An isoleucine flanked by two glutamates marked the site, on the C-terminal strand of HypA, a nickel metallochaperone for hydrogenase maturation, here from the Parcubacteria group. The partner was a 94-residue minibinder. All structures were predicted, and every effect on binding was computed from them rather than measured.

Target sequence: MHDLHAADLILKLVLSKANENKLLAVKKIVLELGSVIEHGAAINPDNLAFNIKLLARSTPARNAEIVIKPAAGNSWKLAEIEGD

Starting binder, the initial baseline: STEAALDRLEEFDPAFADDVRQLVRRNGWTVQLTIRVKFDADADGDDEDYVRTRTFRLFDPNGNLRGTIIAVESKDEDDLERYIEFDLDDDDDD

Structure prediction before any mutation:
Amino acid sequence: MHDLHAADLILKLVLSKANENKLLAVKKIVLELGSVIEHGAAINPDNLAFNIKLLARSTPARNAEIVIKPAAGNSWKLAEIEGD
Amino acid sequence: STEAALDRLEEFDPAFADDVRQLVRRNGWTVQLTIRVKFDADADGDDEDYVRTRTFRLFDPNGNLRGTIIAVESKDEDDLERYIEFDLDDDDDD
């Protein structure tokens, strides 16, 4: 399963929202994940969380807990961030 | 830092923040801020709907929690709602 593209988009959104809300550090990210297809396969939540954590290593979200909730549909959504 | 947290409270309610700043300074307390933002589930990324909760925890010099301020801001397109709750632990000081 290759979900690096989705992980990149999610992290960019997280960092944008953190900046808008003046969070200096992101400690929790909550995502809702439907049946998102990347390269012919559904994105595995554990692989997605791993890739987000890897990409976040040099960012304010580097220590964030990542919670992924199953959802209906074929998309992902950012449900919540917490920090500072 | 305590001052950074109080600056964020001032953005929400300047007069209240001034009162809290005086309380903190007189007693040698510290303030820790946690910000939580919940987003609307139907967002396409351009939607600005949210519920933002700022929780300020006030600690005395021994590290005991003495008070909590919860400042909530809810935005639903054209509607912005705000409220603030302050709960001061008044063990022996009340």

The binder's first strand paired with the target's strand, with backbone hydrogen bonds running from Ile35, Val37 and Phe39 to the target's Gly83, Ile81 and Ala79, respectively. From the binder's first helix, Arg8 and Glu11 reached the target's loop residue Lys22, while Arg52 on the second strand met the target's Asn21.

The first candidate, Arg36Val/Val37Phe, was expected to reduce affinity sharply. Val36 still touched the target's Glu80 but no longer Glu82. Phe37 lay against the target's Lys17, giving up valine's packing on Asn21 and Ile81 and the backbone bond to Ile81. Despite a new salt bridge from the binder's Asp40 to Lys77, the disturbed strand pairing probably cost too much, though neither edit could be blamed alone.

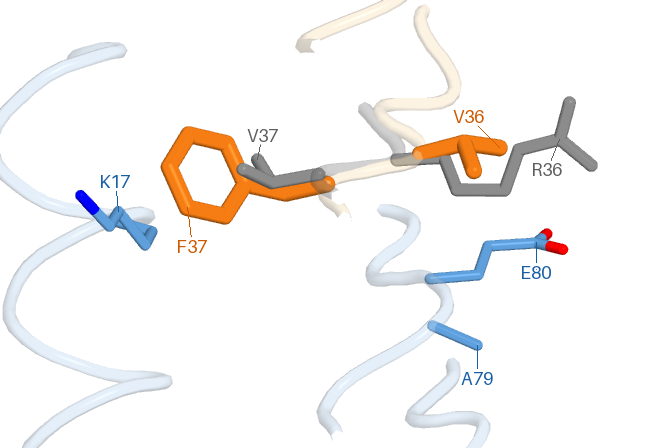
Arg36Val/Val37Phe near Lys17, Ala79 and Glu80, with the old binder laid onto the new pose, old side chains in gray, new ones in orange and target residues in blue. Throughout, dashed lines are the polar contacts of just the one model drawn; the discussion ignores those that don't recur across predictions.

Lys38Arg was expected to leave affinity about the same. Lysine had packed against the target's Glu80, and arginine formed a salt bridge with it instead. Exposed ion pairs often gain little over hydration, which may explain why the baseline stood.

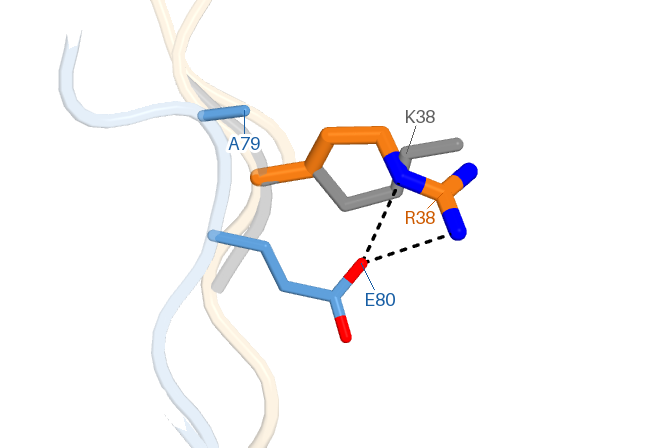
Lys38Arg beside the target's Ala79 and Glu80.

Ile35Thr/Arg52Tyr was expected to hurt and was dropped. Thr35 kept isoleucine's contacts with the target's Leu23 and Gly83, but Tyr52 only grazed Asn21, where arginine had packed and hydrogen-bonded. New contacts from the binder's Asp40 and Ala41 to Lys77 and Leu78 did not compensate. The loosened hold on Asn21 was a plausible cause, although the edits were not separated.

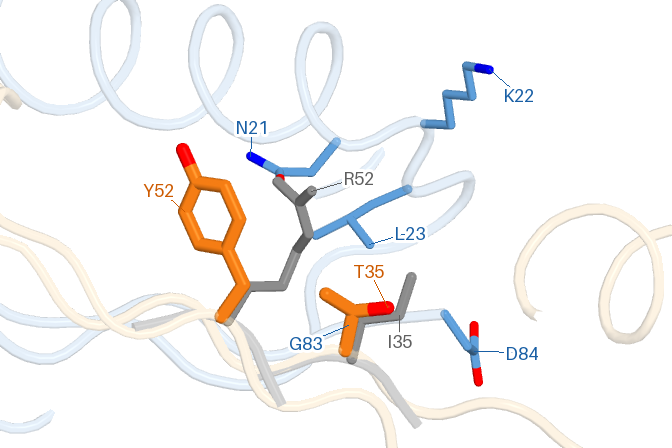
Ile35Thr/Arg52Tyr with the target's Asn21, Lys22, Leu23 and Gly83.

For Asp47Gly, no real change in affinity was expected, and it was not kept. This binder loop residue had only brushed the target's Lys17, so glycine's lack of contact gave up little.

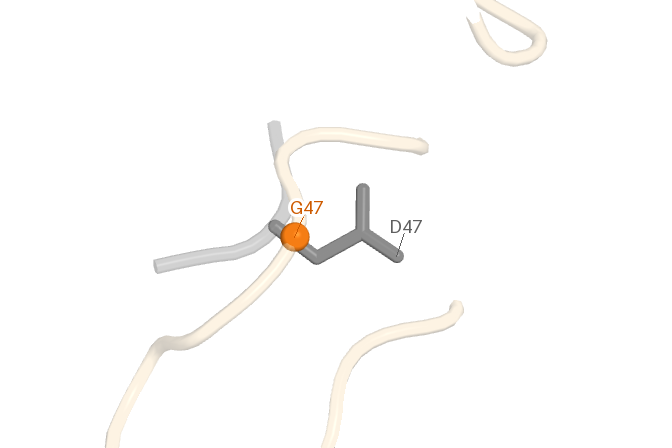
Asp47Gly, with no target residue close enough to be drawn.

Glu11Tyr was expected neither to help nor to hurt. The salt bridge from the binder's helix to the target's Lys22 disappeared, and tyrosine found no lasting partner. The ion pair seemed dispensable, though Glu11 stayed in the baseline.

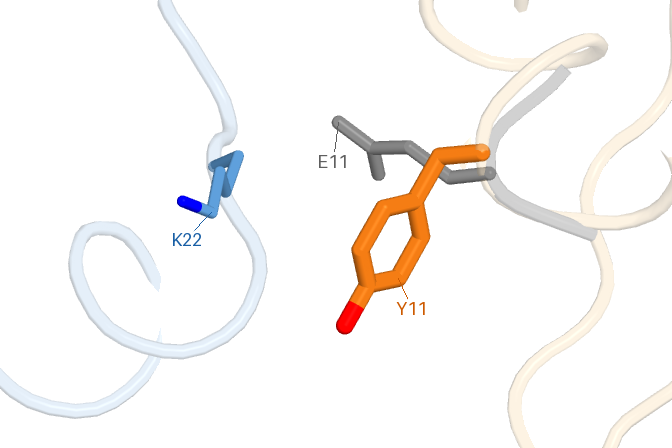
Glu11Tyr near the target's Lys22.

Val37Pro/Ala41Gly was expected to reduce affinity and was set aside. Pro37 retained the packing on the target's Asn21 and Ile81 and a backbone bond to Ile81, while position 41 stayed at the fringe of Lys77. The contacts did not explain the loss, but proline lacks an amide hydrogen and suits strands poorly, and glycine may have loosened the loop.

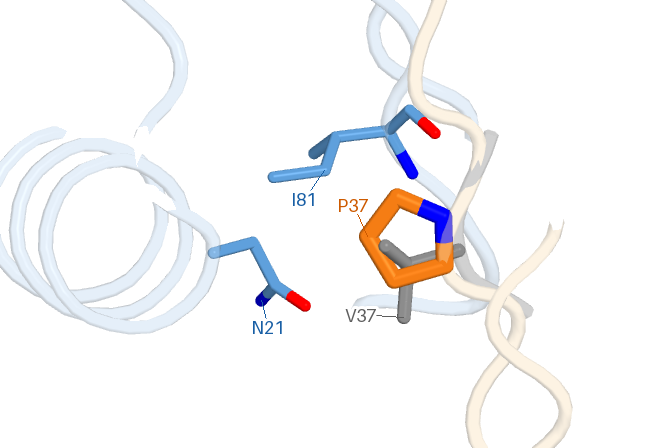
Val37Pro against the target's Asn21 and Ile81.

With Asp42Glu, predicted affinity hardly moved and the baseline stood. Both acids merely skimmed the target's Lys77, so the extra methylene brought this binder loop no new interaction.

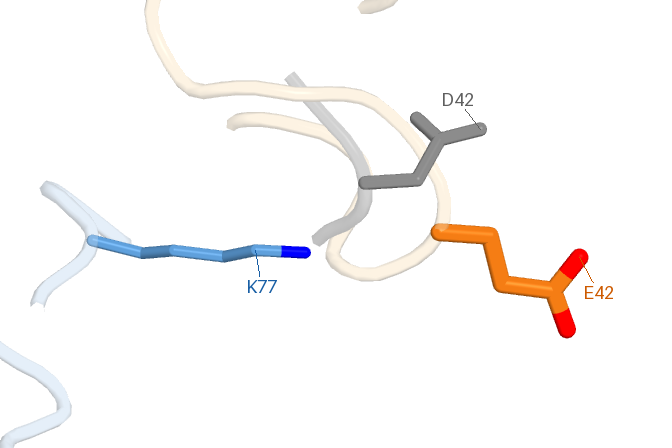
Asp42Glu near the target's Lys77.

Lys38His was expected to make little difference and was not adopted. Histidine traded packing on the target's Glu80 for a hydrogen bond to the backbone of Ala79. This strand position appeared to accept several polar side chains equally.

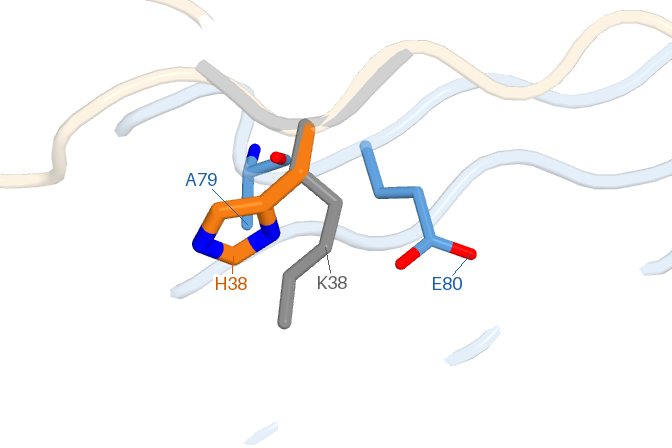
Lys38His beside the target's Ala79 and Glu80.

Glu11Ala left the expected affinity essentially unchanged and was not retained. Like tyrosine, alanine gave up the salt bridge to the target's Lys22, and the binder's Arg52 stopped packing on Asn21 with both. Neither contact seemed to matter much here.

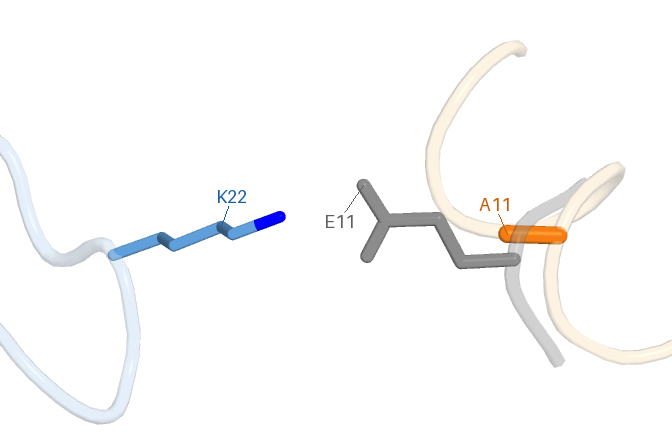
Glu11Ala near the target's Lys22.

Ile35Tyr was expected to hurt badly and was discarded. Tyrosine kept the contacts with the target's Leu23 and Gly83 and also reached Asn21, but the binder's Phe39 came off Glu80 and Arg52 ceased packing on Asn21. The ring was probably too bulky for this spot beside the target's loop and shifted the surrounding interface.

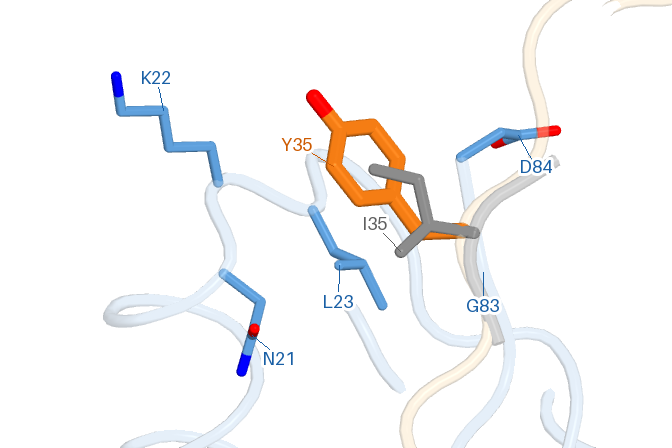
Ile35Tyr among the target's Asn21, Lys22, Leu23 and Gly83.

Thr34Ile was expected to have no appreciable effect, so the baseline held. Isoleucine rested on the target's Glu82 just as threonine had, suggesting that a greasier β-branched residue offered nothing extra.

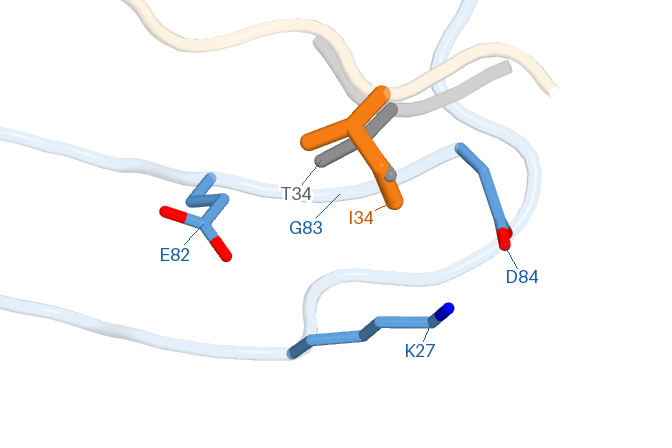
Thr34Ile with the target's Lys27, Glu82 and Gly83.

Thr34Tyr was expected to enhance affinity and became the baseline. Tyrosine kept the packing on the target's Glu82, hydrogen-bonded to it and extended onto Gly83. A flat ring can lie close over a glycine, and that reach, together with a polar tip, probably supplied what threonine and isoleucine could not.

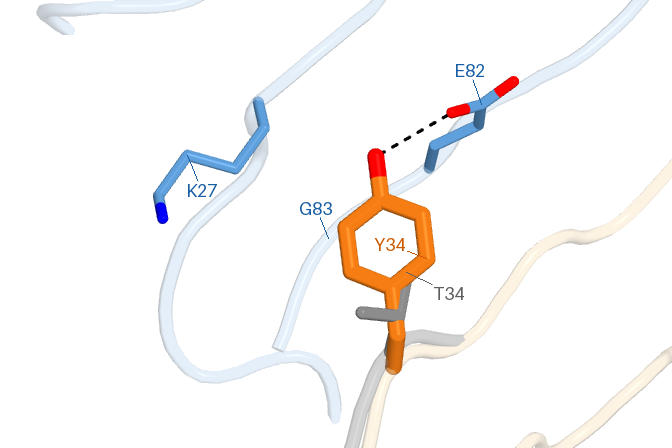
Thr34Tyr with the target's Lys27, Glu82 and Gly83.

Ala4Arg/Ile35Ala, made on the Tyr34 baseline, was expected to help, and both edits were carried forward. Where alanine had made no stable contact, Arg4 reached from the helix to hydrogen-bond to the backbone of the target's Lys22 and pack on Leu24. Ala35 lost the packing on Leu23 but kept the backbone bond to Gly83. The binder's Tyr34 also gained contact with Lys27, and Arg54 bonded to the backbone of Asn21. A smaller residue 35 may have let the partners settle closer, but the credit belonged to the pair.

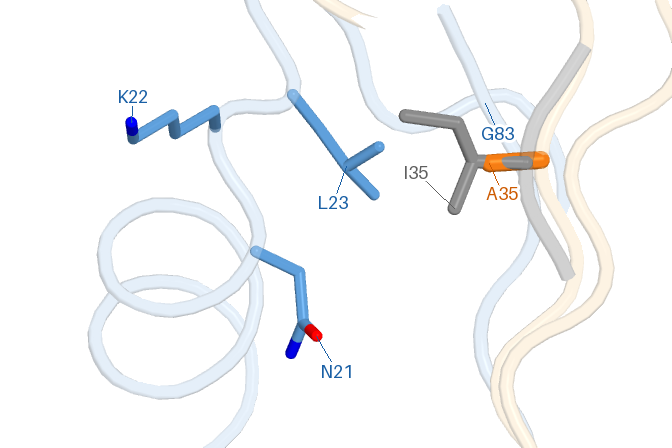
Ile35Ala near the target's Asn21, Lys22, Leu23 and Gly83.

Glu11Asp/Ala35Pro was expected to reduce affinity severely and was dropped. Glu11 had paired with the target's Lys22 and Ala35 with the backbone of Gly83, but the new complex could not be placed reliably enough to read contacts. Since position 11 had tolerated larger changes, suspicion fell on proline disrupting the strand pairing.

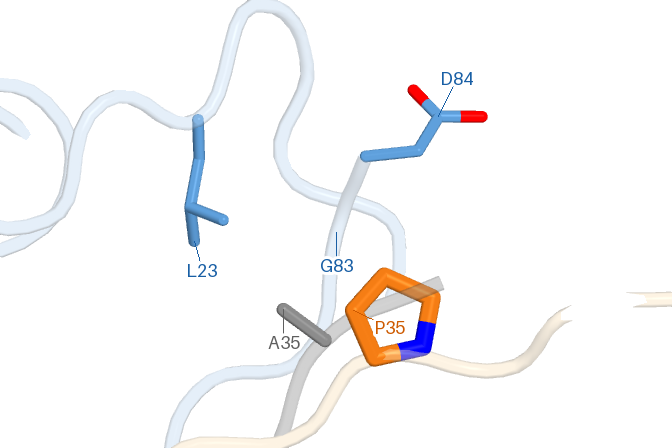
Ala35Pro near the target's Leu23, Gly83 and Asp84.

Asp47Gly, tried on this baseline, was expected to be about neutral and was left out. Here the aspartate had formed a salt bridge with the target's Lys17, which glycine scarcely approached, while the binder's Phe39 gained packing on Ala79. The loop's ion pair apparently contributed little.

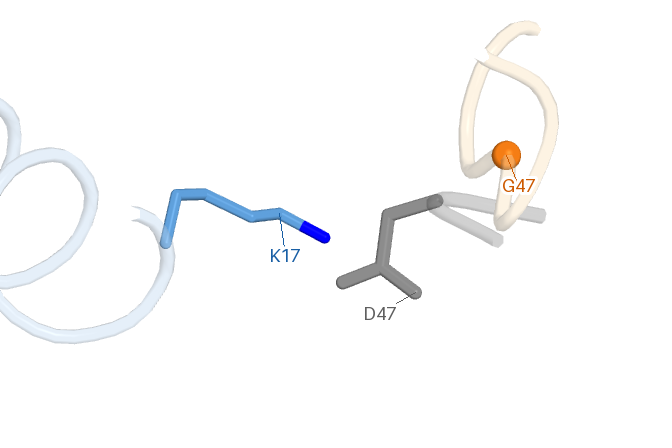
Asp47Gly near the target's Lys17.

Arg8Leu was expected to enhance affinity and joined the baseline. By this stage the binder's Arg8 packed on the target's Lys22 without its original backbone hydrogen bond, leaving like charges close together. Leucine kept the packing, presumably against the lysine's aliphatic stem, and removed the likely repulsion. The binder's Phe39 also gained contact with Ala79, while Glu11 stopped packing on Lys22.

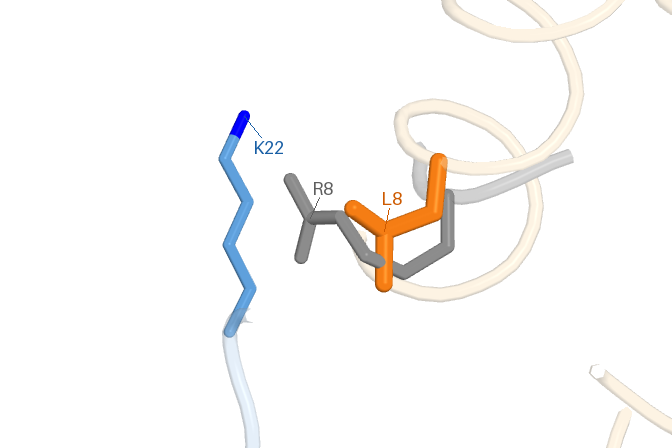
Arg8Leu against the target's Lys22.

From Lys38Arg/Asp47Gly, no meaningful shift in affinity was expected, and neither edit was kept. Arg38 added a salt bridge to its packing on the target's Glu80, and position 47 was out of contact before and after. The pair behaved as each edit had alone.

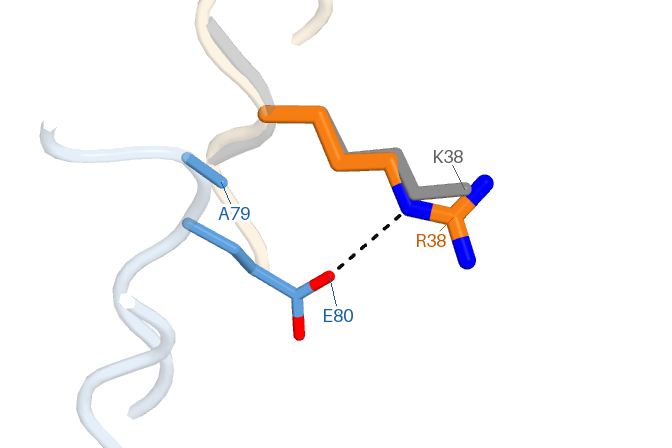
Lys38Arg beside the target's Ala79 and Glu80.

Arg4Asp was expected to hurt, so arginine stayed. Aspartate lost both the hydrogen bond to the backbone of the target's Lys22 and the packing on Leu24. Its short, acidic side chain could neither reach as far nor donate to a carbonyl, which supported a real contribution from Arg4, though the reversed charge might also have mattered.

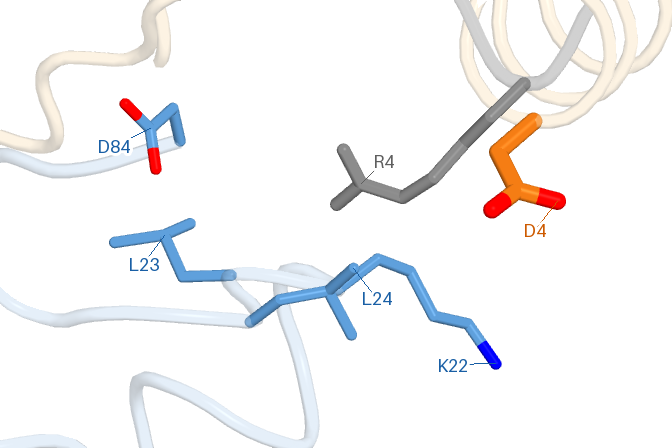
Arg4Asp with the target's Lys22, Leu23, Leu24 and Asp84.

The best design was therefore Ala4Arg/Arg8Leu/Thr34Tyr/Ile35Ala. Its interface was modelled with confidence, and its predicted affinity was far above that of the start.

Final binder: STERALDLLEEFDPAFADDVRQLVRRNGWTVQLYARVKFDADADGDDEDYVRTRTFRLFDPNGNLRGTIIAVESKDEDDLERYIEFDLDDDDDD

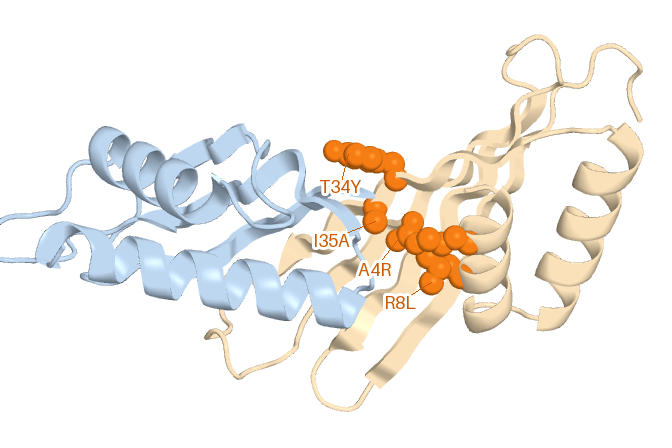
The whole final complex, with the target in pale blue, the binder in pale orange and the side chains that differ from the start as orange spheres.

The predictions favored a binder strand paired through positions 35, 37 and 39 with the target's Gly83, Ile81 and Ala79. Along it they favored tyrosine at 34, covering the target's Glu82 and Gly83, and accepted a small residue at 35. The best design also retained Val37 and Phe39 packed around the target's Ile81, Arg36 bridging Glu80 and Glu82, and Arg52 bonded to Asn21, although none of these was tested alone. On the binder's helix, the predictions favored a long hydrogen-bond donor at 4 for the backbone of the target's Lys22, and an uncharged, aliphatic residue at 8 against that lysine. Salt bridges from binder positions 11, 38 and 47 made little predicted difference. The things to avoid were a bulky ring at 35, an acid at 4 and, on the evidence of paired edits, phenylalanine at 37 or proline within the pairing strand.